Side-chain substitutions in a minibinder against methionine sulfoxide reductase MsrB

The target is peptide methionine sulfoxide reductase MsrB: MEKIRKSEEEWKAQLTPEEYHVLREAGTERPFTGEYTDTRTVGVYRCRACGTELFRSEAKFDSHCGWPSFFAPAESEAVVLLEDRSHGMARTEVRCATCDSHLGHVFEGEGYPTPTDQRYCINSISLTLEPAEG

The starting minibinder has the sequence: DRRIRELDRQLKAAYEKGDVQKAGEAYQALMPALVKQFQDEIREFREEHGEGGDEELFQKLLDKIKRRFRRFLGPYELYIHR

Backbone model:
């Protein structure tokens, strides 16, 4: 997927204020409030800003935490991982590789029974769900 | 669980002092401990009730696990994930 570059004014026109805050200003939705936190629907999760495929339902798991969790992206190139020390703590930020929108953070080594021992902790508002056809 | 309570105390103390590195270290140790605890609980439940047994009671266990995660992590989740 080729990169998408828009001015922040263009993003504000496209996104609701809440979407803009999370995707473009690296905001975080409140835990346990997001549409996809507990969703088990089979399908594809796309970037809300640009439509790029980011995660598949097959990688989604119940972390018992307040945000939807995935053990891997759909493709390694779908996301960009960045060191995040913005609040004085070393974390790894996850961004959409196509439009650079903020998605959340990834954690490792937590011991969940998944293939990767990674937890992509992703804001629901950063995603749209394209359900698989039944 | 004594290990989880000790890590909780360390996280709280670090957070109150603004010691972000120690808060992150305590959080990173606390998560695996909580994960192991709930996995043990689910395993023990299945040993006692069989696979698929007593769905209502199993859902209550899952709700208890979610409340525990919120109790120990909730005060710091936005701080950690912001």
């Amino acid at each position: 997927m080729e990169k998408i570059r828009k001015s922040e004014e263009e993003w504000k026109a496209q996104l609701t204020p809440e979407e803009y805050h999370v995707l473009r200003e690296a905001g975080t939705e409140r835990p346990f409030t997001g549409e996809y936190t507990d969703t088990r629907t089979v399908g594809v999760y796309r970037c809300r800003a640009c439509g790029t495929e980011l995660f598949r339902s097959e990688a989604k798991f119940d972390s018992h935490c307040g945000w939807p969790s995935f053990f891997a992206p759909a493709e390694s190139e779908a996301v960009v991982l960045l060191e995040d020390r913005s609040h004085g703590m070393a974390r790894t930020e996850v961004r959409c590789a196509t439009c650079d929108s903020h998605l959340g953070h990834v954690f490792e080594g937590e011991g969940y029974p998944t293939p990767t021992d990674q937890r992509y902790c992703i804001n629901s508002i950063s995603l749209t769900l394209e359900p698989a056809e039944g | 669980d004594r290990r989880i309570r000790e890590l909780d105390r360390q996280l709280k103390a670090a957070y109150e002092k603004g010691d972000v590195q120690k808060a992150g270290e305590a959080y990173q140790a606390l998560m695996p401990a909580l994960v192991k605890q709930f996995q043990d609980e689910i395993r023990e439940f299945r040993e006692e009730h069989g696979e698929g047994g007593d769905e209502e009671l199993f859902q209550k266990l899952l709700d208890k696990i979610k409340r525990r995660f919120r109790r120990f992590l909730g005060p710091y989740e936005l701080y950690i994930h912001r």

All structures and effects on binding described here are computed, and none has been measured by experiment.

The first mutant carries Q39M, which is predicted to make the binder stick to the target less tightly than the starting design. Q39, on the binder's second helix, only grazes target G111, Y112 and P113. Methionine removes its polar amide, but the mutant cannot be placed reliably on the target, so the cause is unclear. The starting design remains the incumbent, the best design so far.

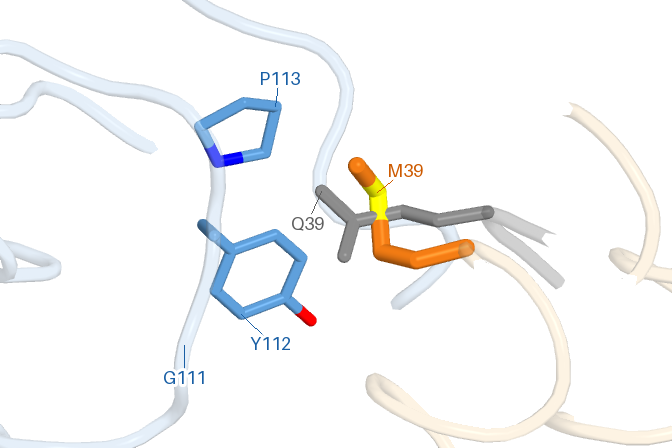
Q39M beside target G111, Y112 and P113, with the old side chain in gray, the new one in orange and target residues in blue. Throughout, dashed lines are the polar contacts of just the one model drawn; the description keeps to bonds found in a majority of the models.

With Q21R and L73F together, binding is expected to decrease relative to the incumbent. Binder Q21, on the second helix, lightly touches target G88, while L73, on the third, brushes target C65. Both replacements are bulkier, but the modelled complex is too uncertain to show whether size matters, and neither can be blamed alone. Both are dropped.

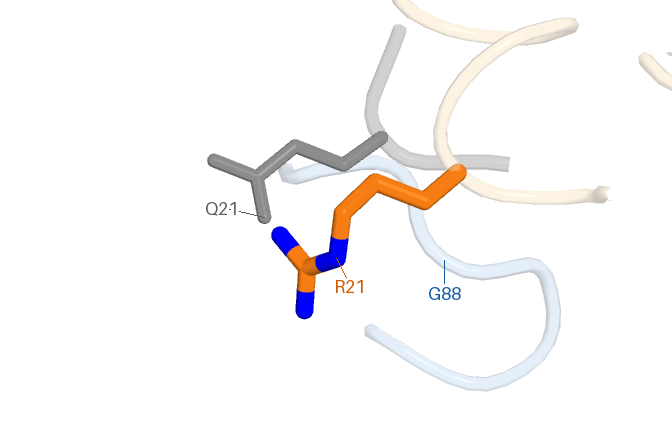
Q21R shown with target G88.

The sequence containing Y79T is predicted to bind far more loosely and is set aside. Y79, near the end of the binder's third helix, has only marginal contact with target M89, and the mutant has no dependable binding geometry. So small a contact does not explain the loss, although a β-branched threonine may suit the helix poorly.

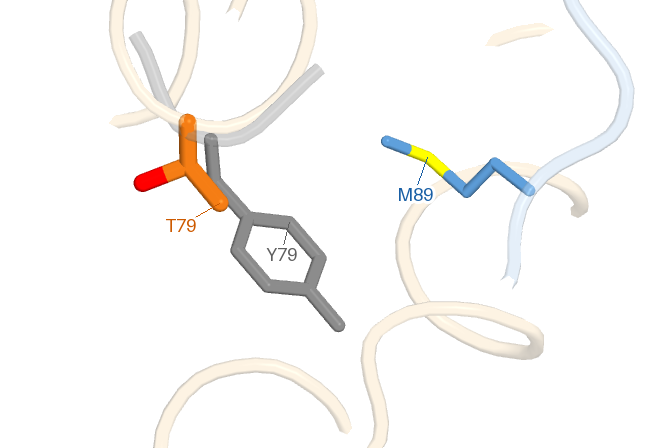
Y79T shown with target M89.

Swapping in L78H leaves a much weaker predicted binder, so leucine stays. In the incumbent, this third-helix residue rests against target T28. The position of the histidine mutant is unresolved, but a plausible reading is that this patch of target loop suits an aliphatic side chain better than a polar ring.

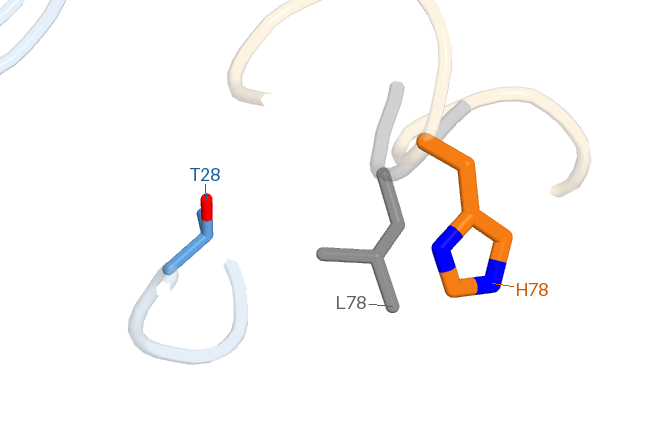
L78H next to target T28.

Put simply, H81E is expected to make the binder stick far less tightly, and it is not kept. Binder H81, at the end of the third helix, lies against target W67 and F107 and forms a backbone hydrogen bond with target T28. No trustworthy complex emerges for the mutant. Glutamate probably fares badly because it replaces a ring with a negative charge among aromatic side chains.

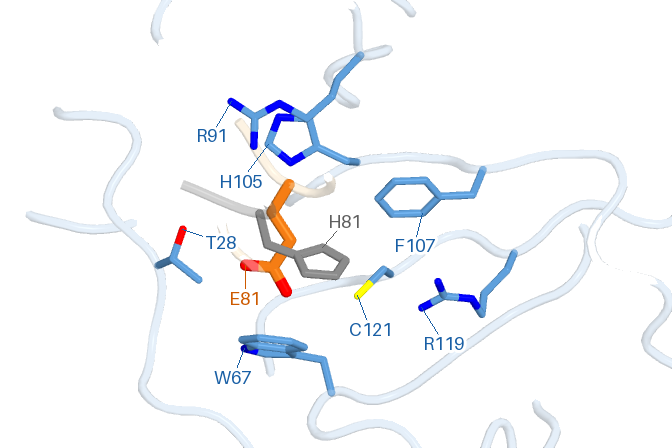
H81E, laid onto the earlier design's pose, with target T28, W67, R91, H105, F107, R119 and C121.

For the R70I mutant, binding is expected to decrease, leaving the incumbent unchanged. R70, on the binder's third helix, leans on target F32. Isoleucine could in principle also meet an aromatic ring, and with the mutant's placement uncertain, the contacts do not account for the result.

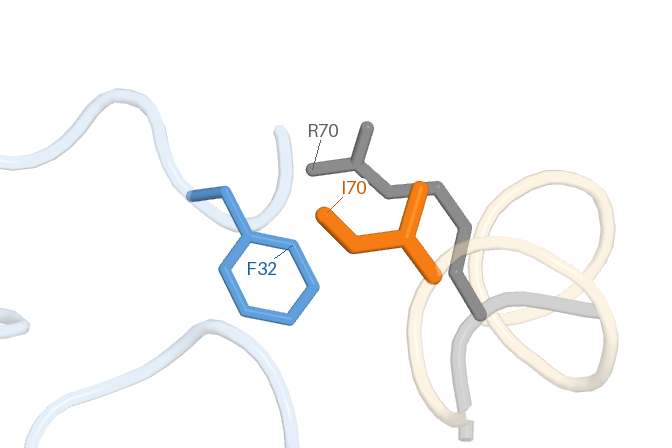
R70I next to target F32.

The sequence containing M31R is predicted to bind far more tightly and becomes the incumbent. On the binder's second helix, methionine contacts target C65, E110 and Y112. Arginine still lies against E110 and Y112, and adds hydrogen bonds to Y112 and the backbone of target S63. It also meets target R119, bringing like charges close together.

Elsewhere, binder Q39 settles against target P113, while binder F38 and F69 lose their packing with target Y112 and C65, respectively, and binder K66 loses its salt bridge to target D38. The new hydrogen bonds seem to outweigh these costs, suggesting that the site suits a long side chain with a hydrogen-donating tip.

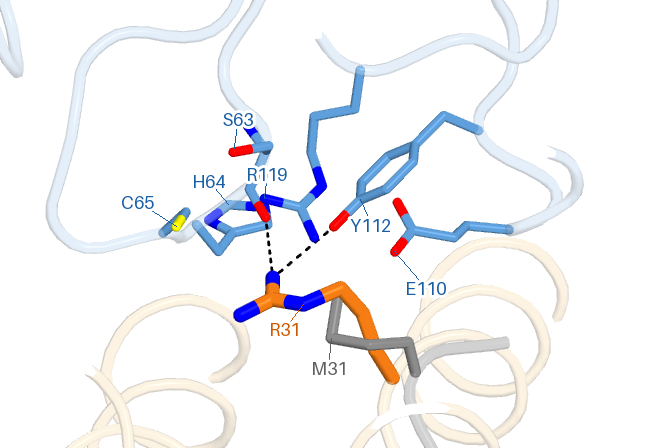
M31R among target S63, H64, C65, E110, Y112 and R119.

Swapping in I65S leaves a binder of about equal predicted strength, and the incumbent stands. On the third helix, isoleucine makes a nonpolar contact with target H64, whereas serine forms a hydrogen bond to it. Binder R31 also gains contact with target C65, and binder K66 with target H64. The new interactions may simply balance the lost hydrophobic surface.

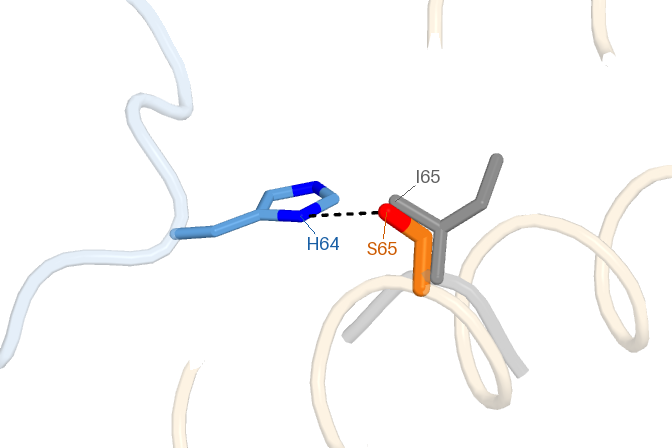
I65S beside target H64.

P32K is predicted to make the binder stick more tightly and is carried forward. Both proline and lysine sit against target E110 from the second helix. In the mutant, binder Q28 gains a hydrogen bond to E110, and binder E77 one to the backbone of target G66. Binder R31 trades packing with target Y112 for C65, and binder V20 and Y79 lose their contacts with target H87. Removing a proline probably makes the helix more regular, and a positive charge may suit the nearby glutamate, although no salt bridge is seen.

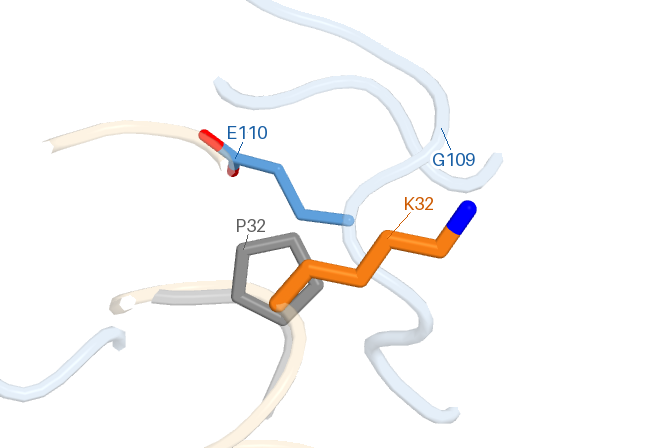
P32K with target G109 and E110.

Once F38E is introduced, binding is expected to increase, and this mutant becomes the incumbent. The phenylalanine, on the binder's second helix, by now only skims target H64 and Y112, whereas glutamate forms a hydrogen bond with H64. Binder V20 and Y79 recover their contacts with target H87, and binder H81 adds a backbone hydrogen bond to target R91. The likely benefit is that an underused hydrophobic ring gives way to a polar partner for the histidine.

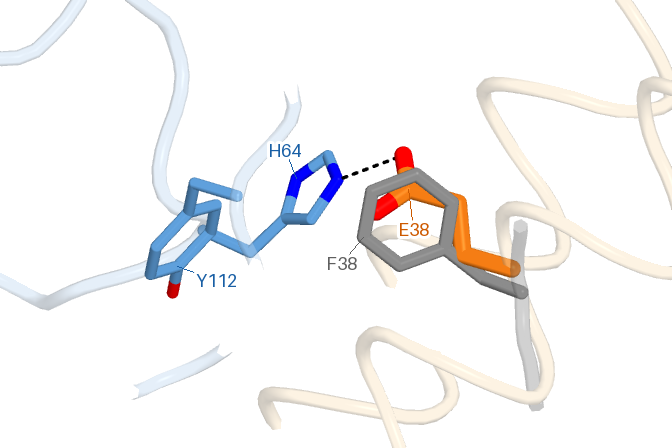
F38E with target H64 and Y112.

The sequence containing I65V and F69L is predicted to bind more loosely and is discarded. Both third-helix side chains shrink, yet binder position 65 still grazes target H64 and position 69 still rests on it. The losses lie elsewhere, between binder V20 and Y79 and target H87, and between binder E77 and target G66. These need not be the cause, and the shares of the two substitutions cannot be separated.

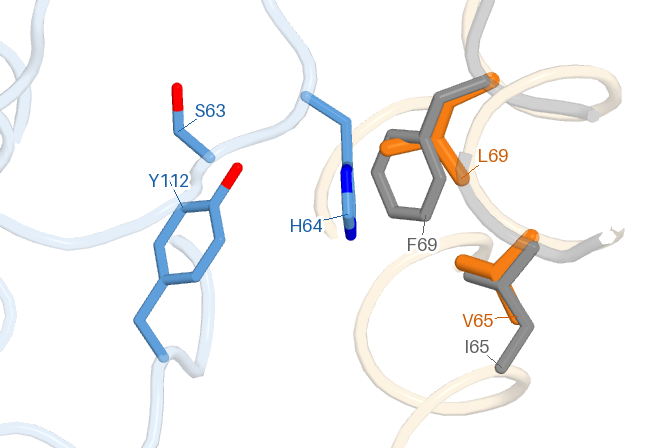
I65V and F69L with target S63, H64 and Y112.

Swapping in K66R is expected to leave an about equally good binder, so lysine is retained. From the incumbent's third helix, K66 forms salt bridges with target D38 and D62. Arginine keeps only the bridge to D62 and approaches the like-charged target R40. The level outcome suggests that either basic residue serves here and that the bridge to D38 adds little.

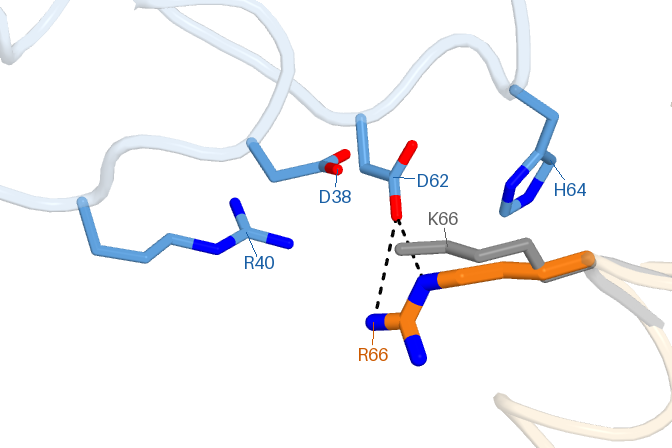
K66R among target D38, R40, D62 and H64.

Together, Q28R and K60R are predicted to leave the binder sticking much as before, and neither is adopted. On the second helix, binder position 28 exchanges its hydrogen bond with target E110 for a glancing contact with target E108. Position 60, on the third, has no persistent target contact with either side chain. The same contacts with target H87 and G66 disappear as in the I65V and F69L mutant, so their loss alone is unlikely to explain that earlier decline.

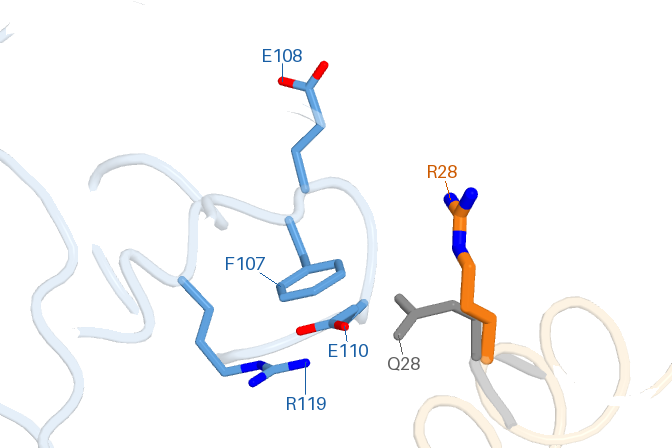
Q28R with target F107, E108, E110 and R119.

With R70F, binding is expected to stay level with the incumbent, which is kept. Phenylalanine lies against target F32 as arginine does, while binder V20 and Y79 let go of target H87. Pairing aromatic rings here apparently offers no net advantage.

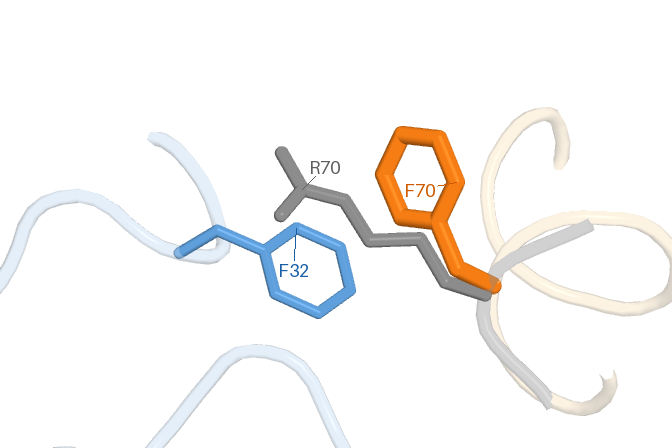
R70F beside target F32.

The sequence containing Q28R alone binds with essentially unchanged predicted tightness, and glutamine stays. Arginine gives up the hydrogen bond to target E110 without finding a lasting partner, and the contacts with target H87 and G66 again lapse. As in the double mutant, the glutamine's hydrogen bond appears dispensable.

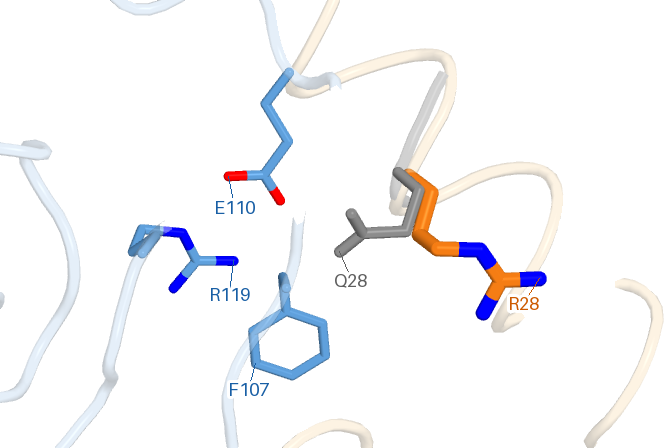
Q28R with target F107, E110 and R119.

Swapping in V20M and G24L gives a stronger predicted binder, and both second-helix substitutions are carried forward. Binder V20 contacts target H87, G88 and M89, of which methionine keeps G88 and M89. Binder G24 scarcely reaches target M89, whereas leucine rests on both M89 and the strand residue F107.

Nearby, binder Q21 gains hydrogen bonds to the target backbone at G88 and A90, and further away binder K66 meets target H64. Binder V35 loses contact with target G111, and binder E77 with target F32 and G66. Better hydrophobic coverage and replacement of a helical glycine could both help, but neither substitution can take the credit alone.

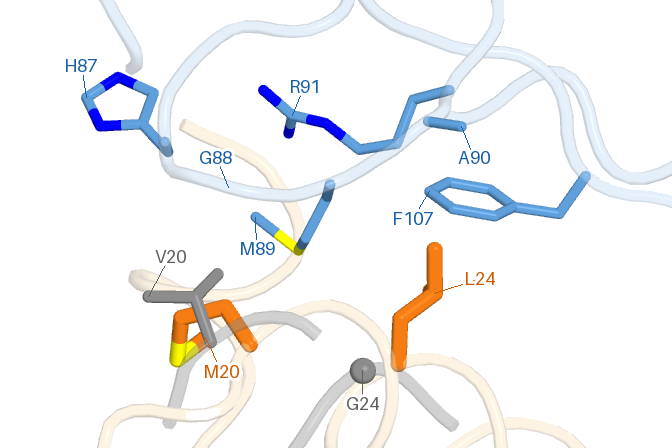
V20M and G24L with target H87, G88, M89, A90, R91 and F107.

Put simply, L24V is predicted to make the binder stick about as well as before, so leucine remains. Valine holds on to target M89 but falls short of target F107, which binder Q28 now touches. Binder E77 regains target F32, and binder K66 parts from target H64. A smaller aliphatic side chain seems sufficient, perhaps because its neighbour compensates.

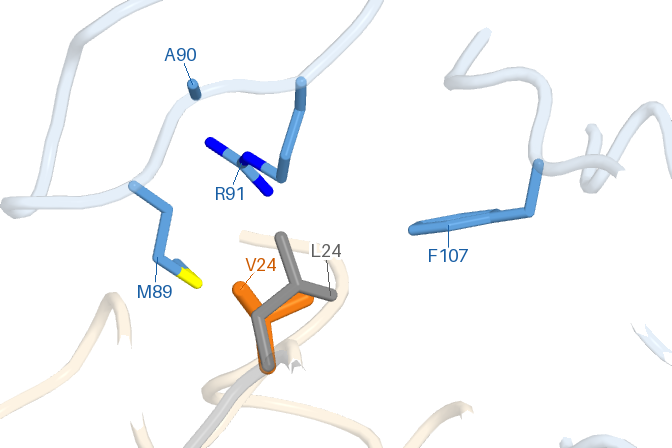
L24V with target M89, A90, R91 and F107.

For the L24W mutant, binding is expected to decrease relative to the incumbent, and it is not retained. Tryptophan preserves the contacts with target M89 and F107 and extends to R91, while binder V35 regains target G111. However, binder Q28 loses its hydrogen bond to target E110, and binder R31 and I80 lose their packing with target Y112 and F107, respectively. The large ring may disturb the fit of the surrounding interface.

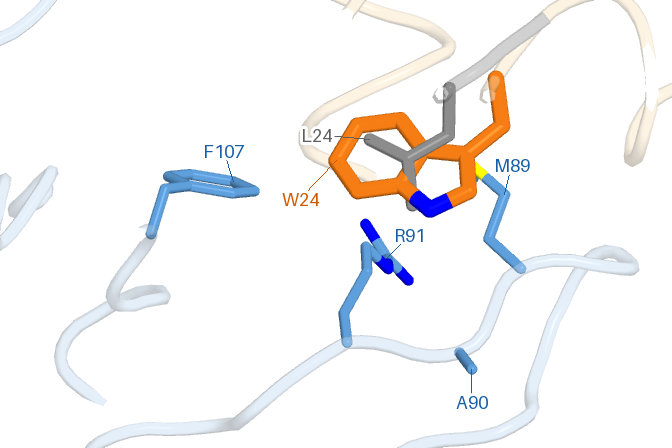
L24W with target M89, A90, R91 and F107.

The sequence containing R70G is predicted to bind about as tightly as the incumbent and does not replace it. Glycine abandons the contact with target F32. Binder K66 trades its contact with target H64 for a salt bridge to target D38, and binder R31 no longer presses against target R119. The F32 contact thus looks unnecessary in this background. The earlier cost of R70I may reflect isoleucine itself or a less tolerant starting design.

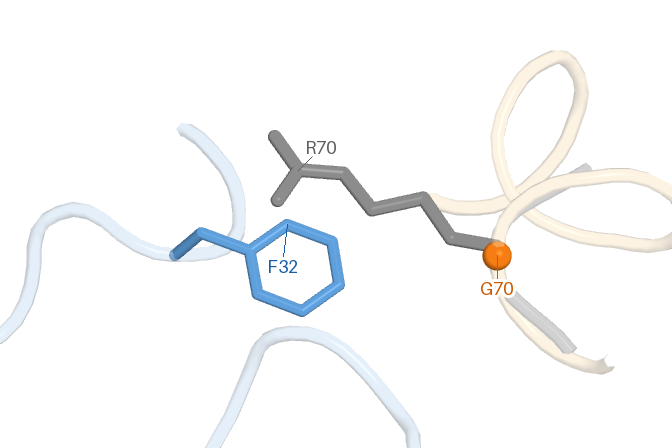
R70G beside target F32.

The best design of the series carries V20M, G24L, M31R, P32K and F38E. It has a confidently modelled interface and is predicted to bind far better than the starting design. Its sequence is: DRRIRELDRQLKAAYEKGDMQKALEAYQALRKALVKQEQDEIREFREEHGEGGDEELFQKLLDKIKRRFRRFLGPYELYIHR

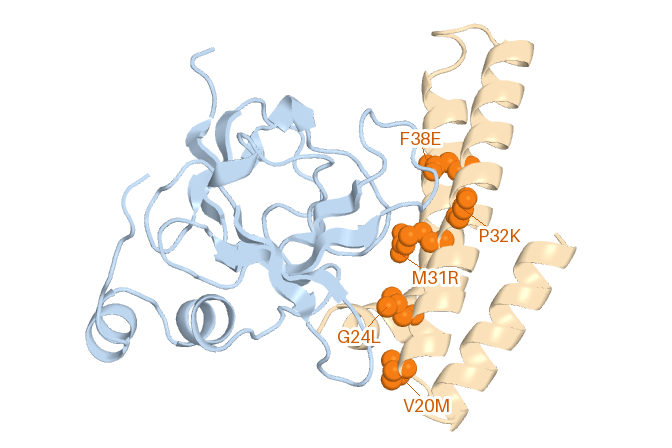
The whole final complex, with the target in pale blue, the binder in pale orange and side chains that differ from the start as orange spheres.

On the binder's second helix, the predictions favor arginine at position 31 above all, where it hydrogen-bonds to target Y112 and the backbone of S63. They also favor lysine over proline at position 32, beside target E110, and glutamate at position 38 as a partner for target H64. Around target M89 and F107, they prefer methionine at binder position 20 combined with a moderate aliphatic residue, leucine or valine, at position 24.

On the third helix, the predictions favor keeping binder L78 against target T28, Y79 next to it, and H81 against target W67 and F107, although each was tested with only one replacement in the starting design. Lysine or arginine serves at binder position 66, opposite target D62, and positions 28, 60, 65 and 70 tolerate some change in the improved designs. The substitutions to avoid for predicted binding are chiefly L78H, Y79T and H81E, followed by tryptophan at position 24, the I65V and F69L pair and, at least in the starting background, Q39M, R70I and the Q21R and L73F pair.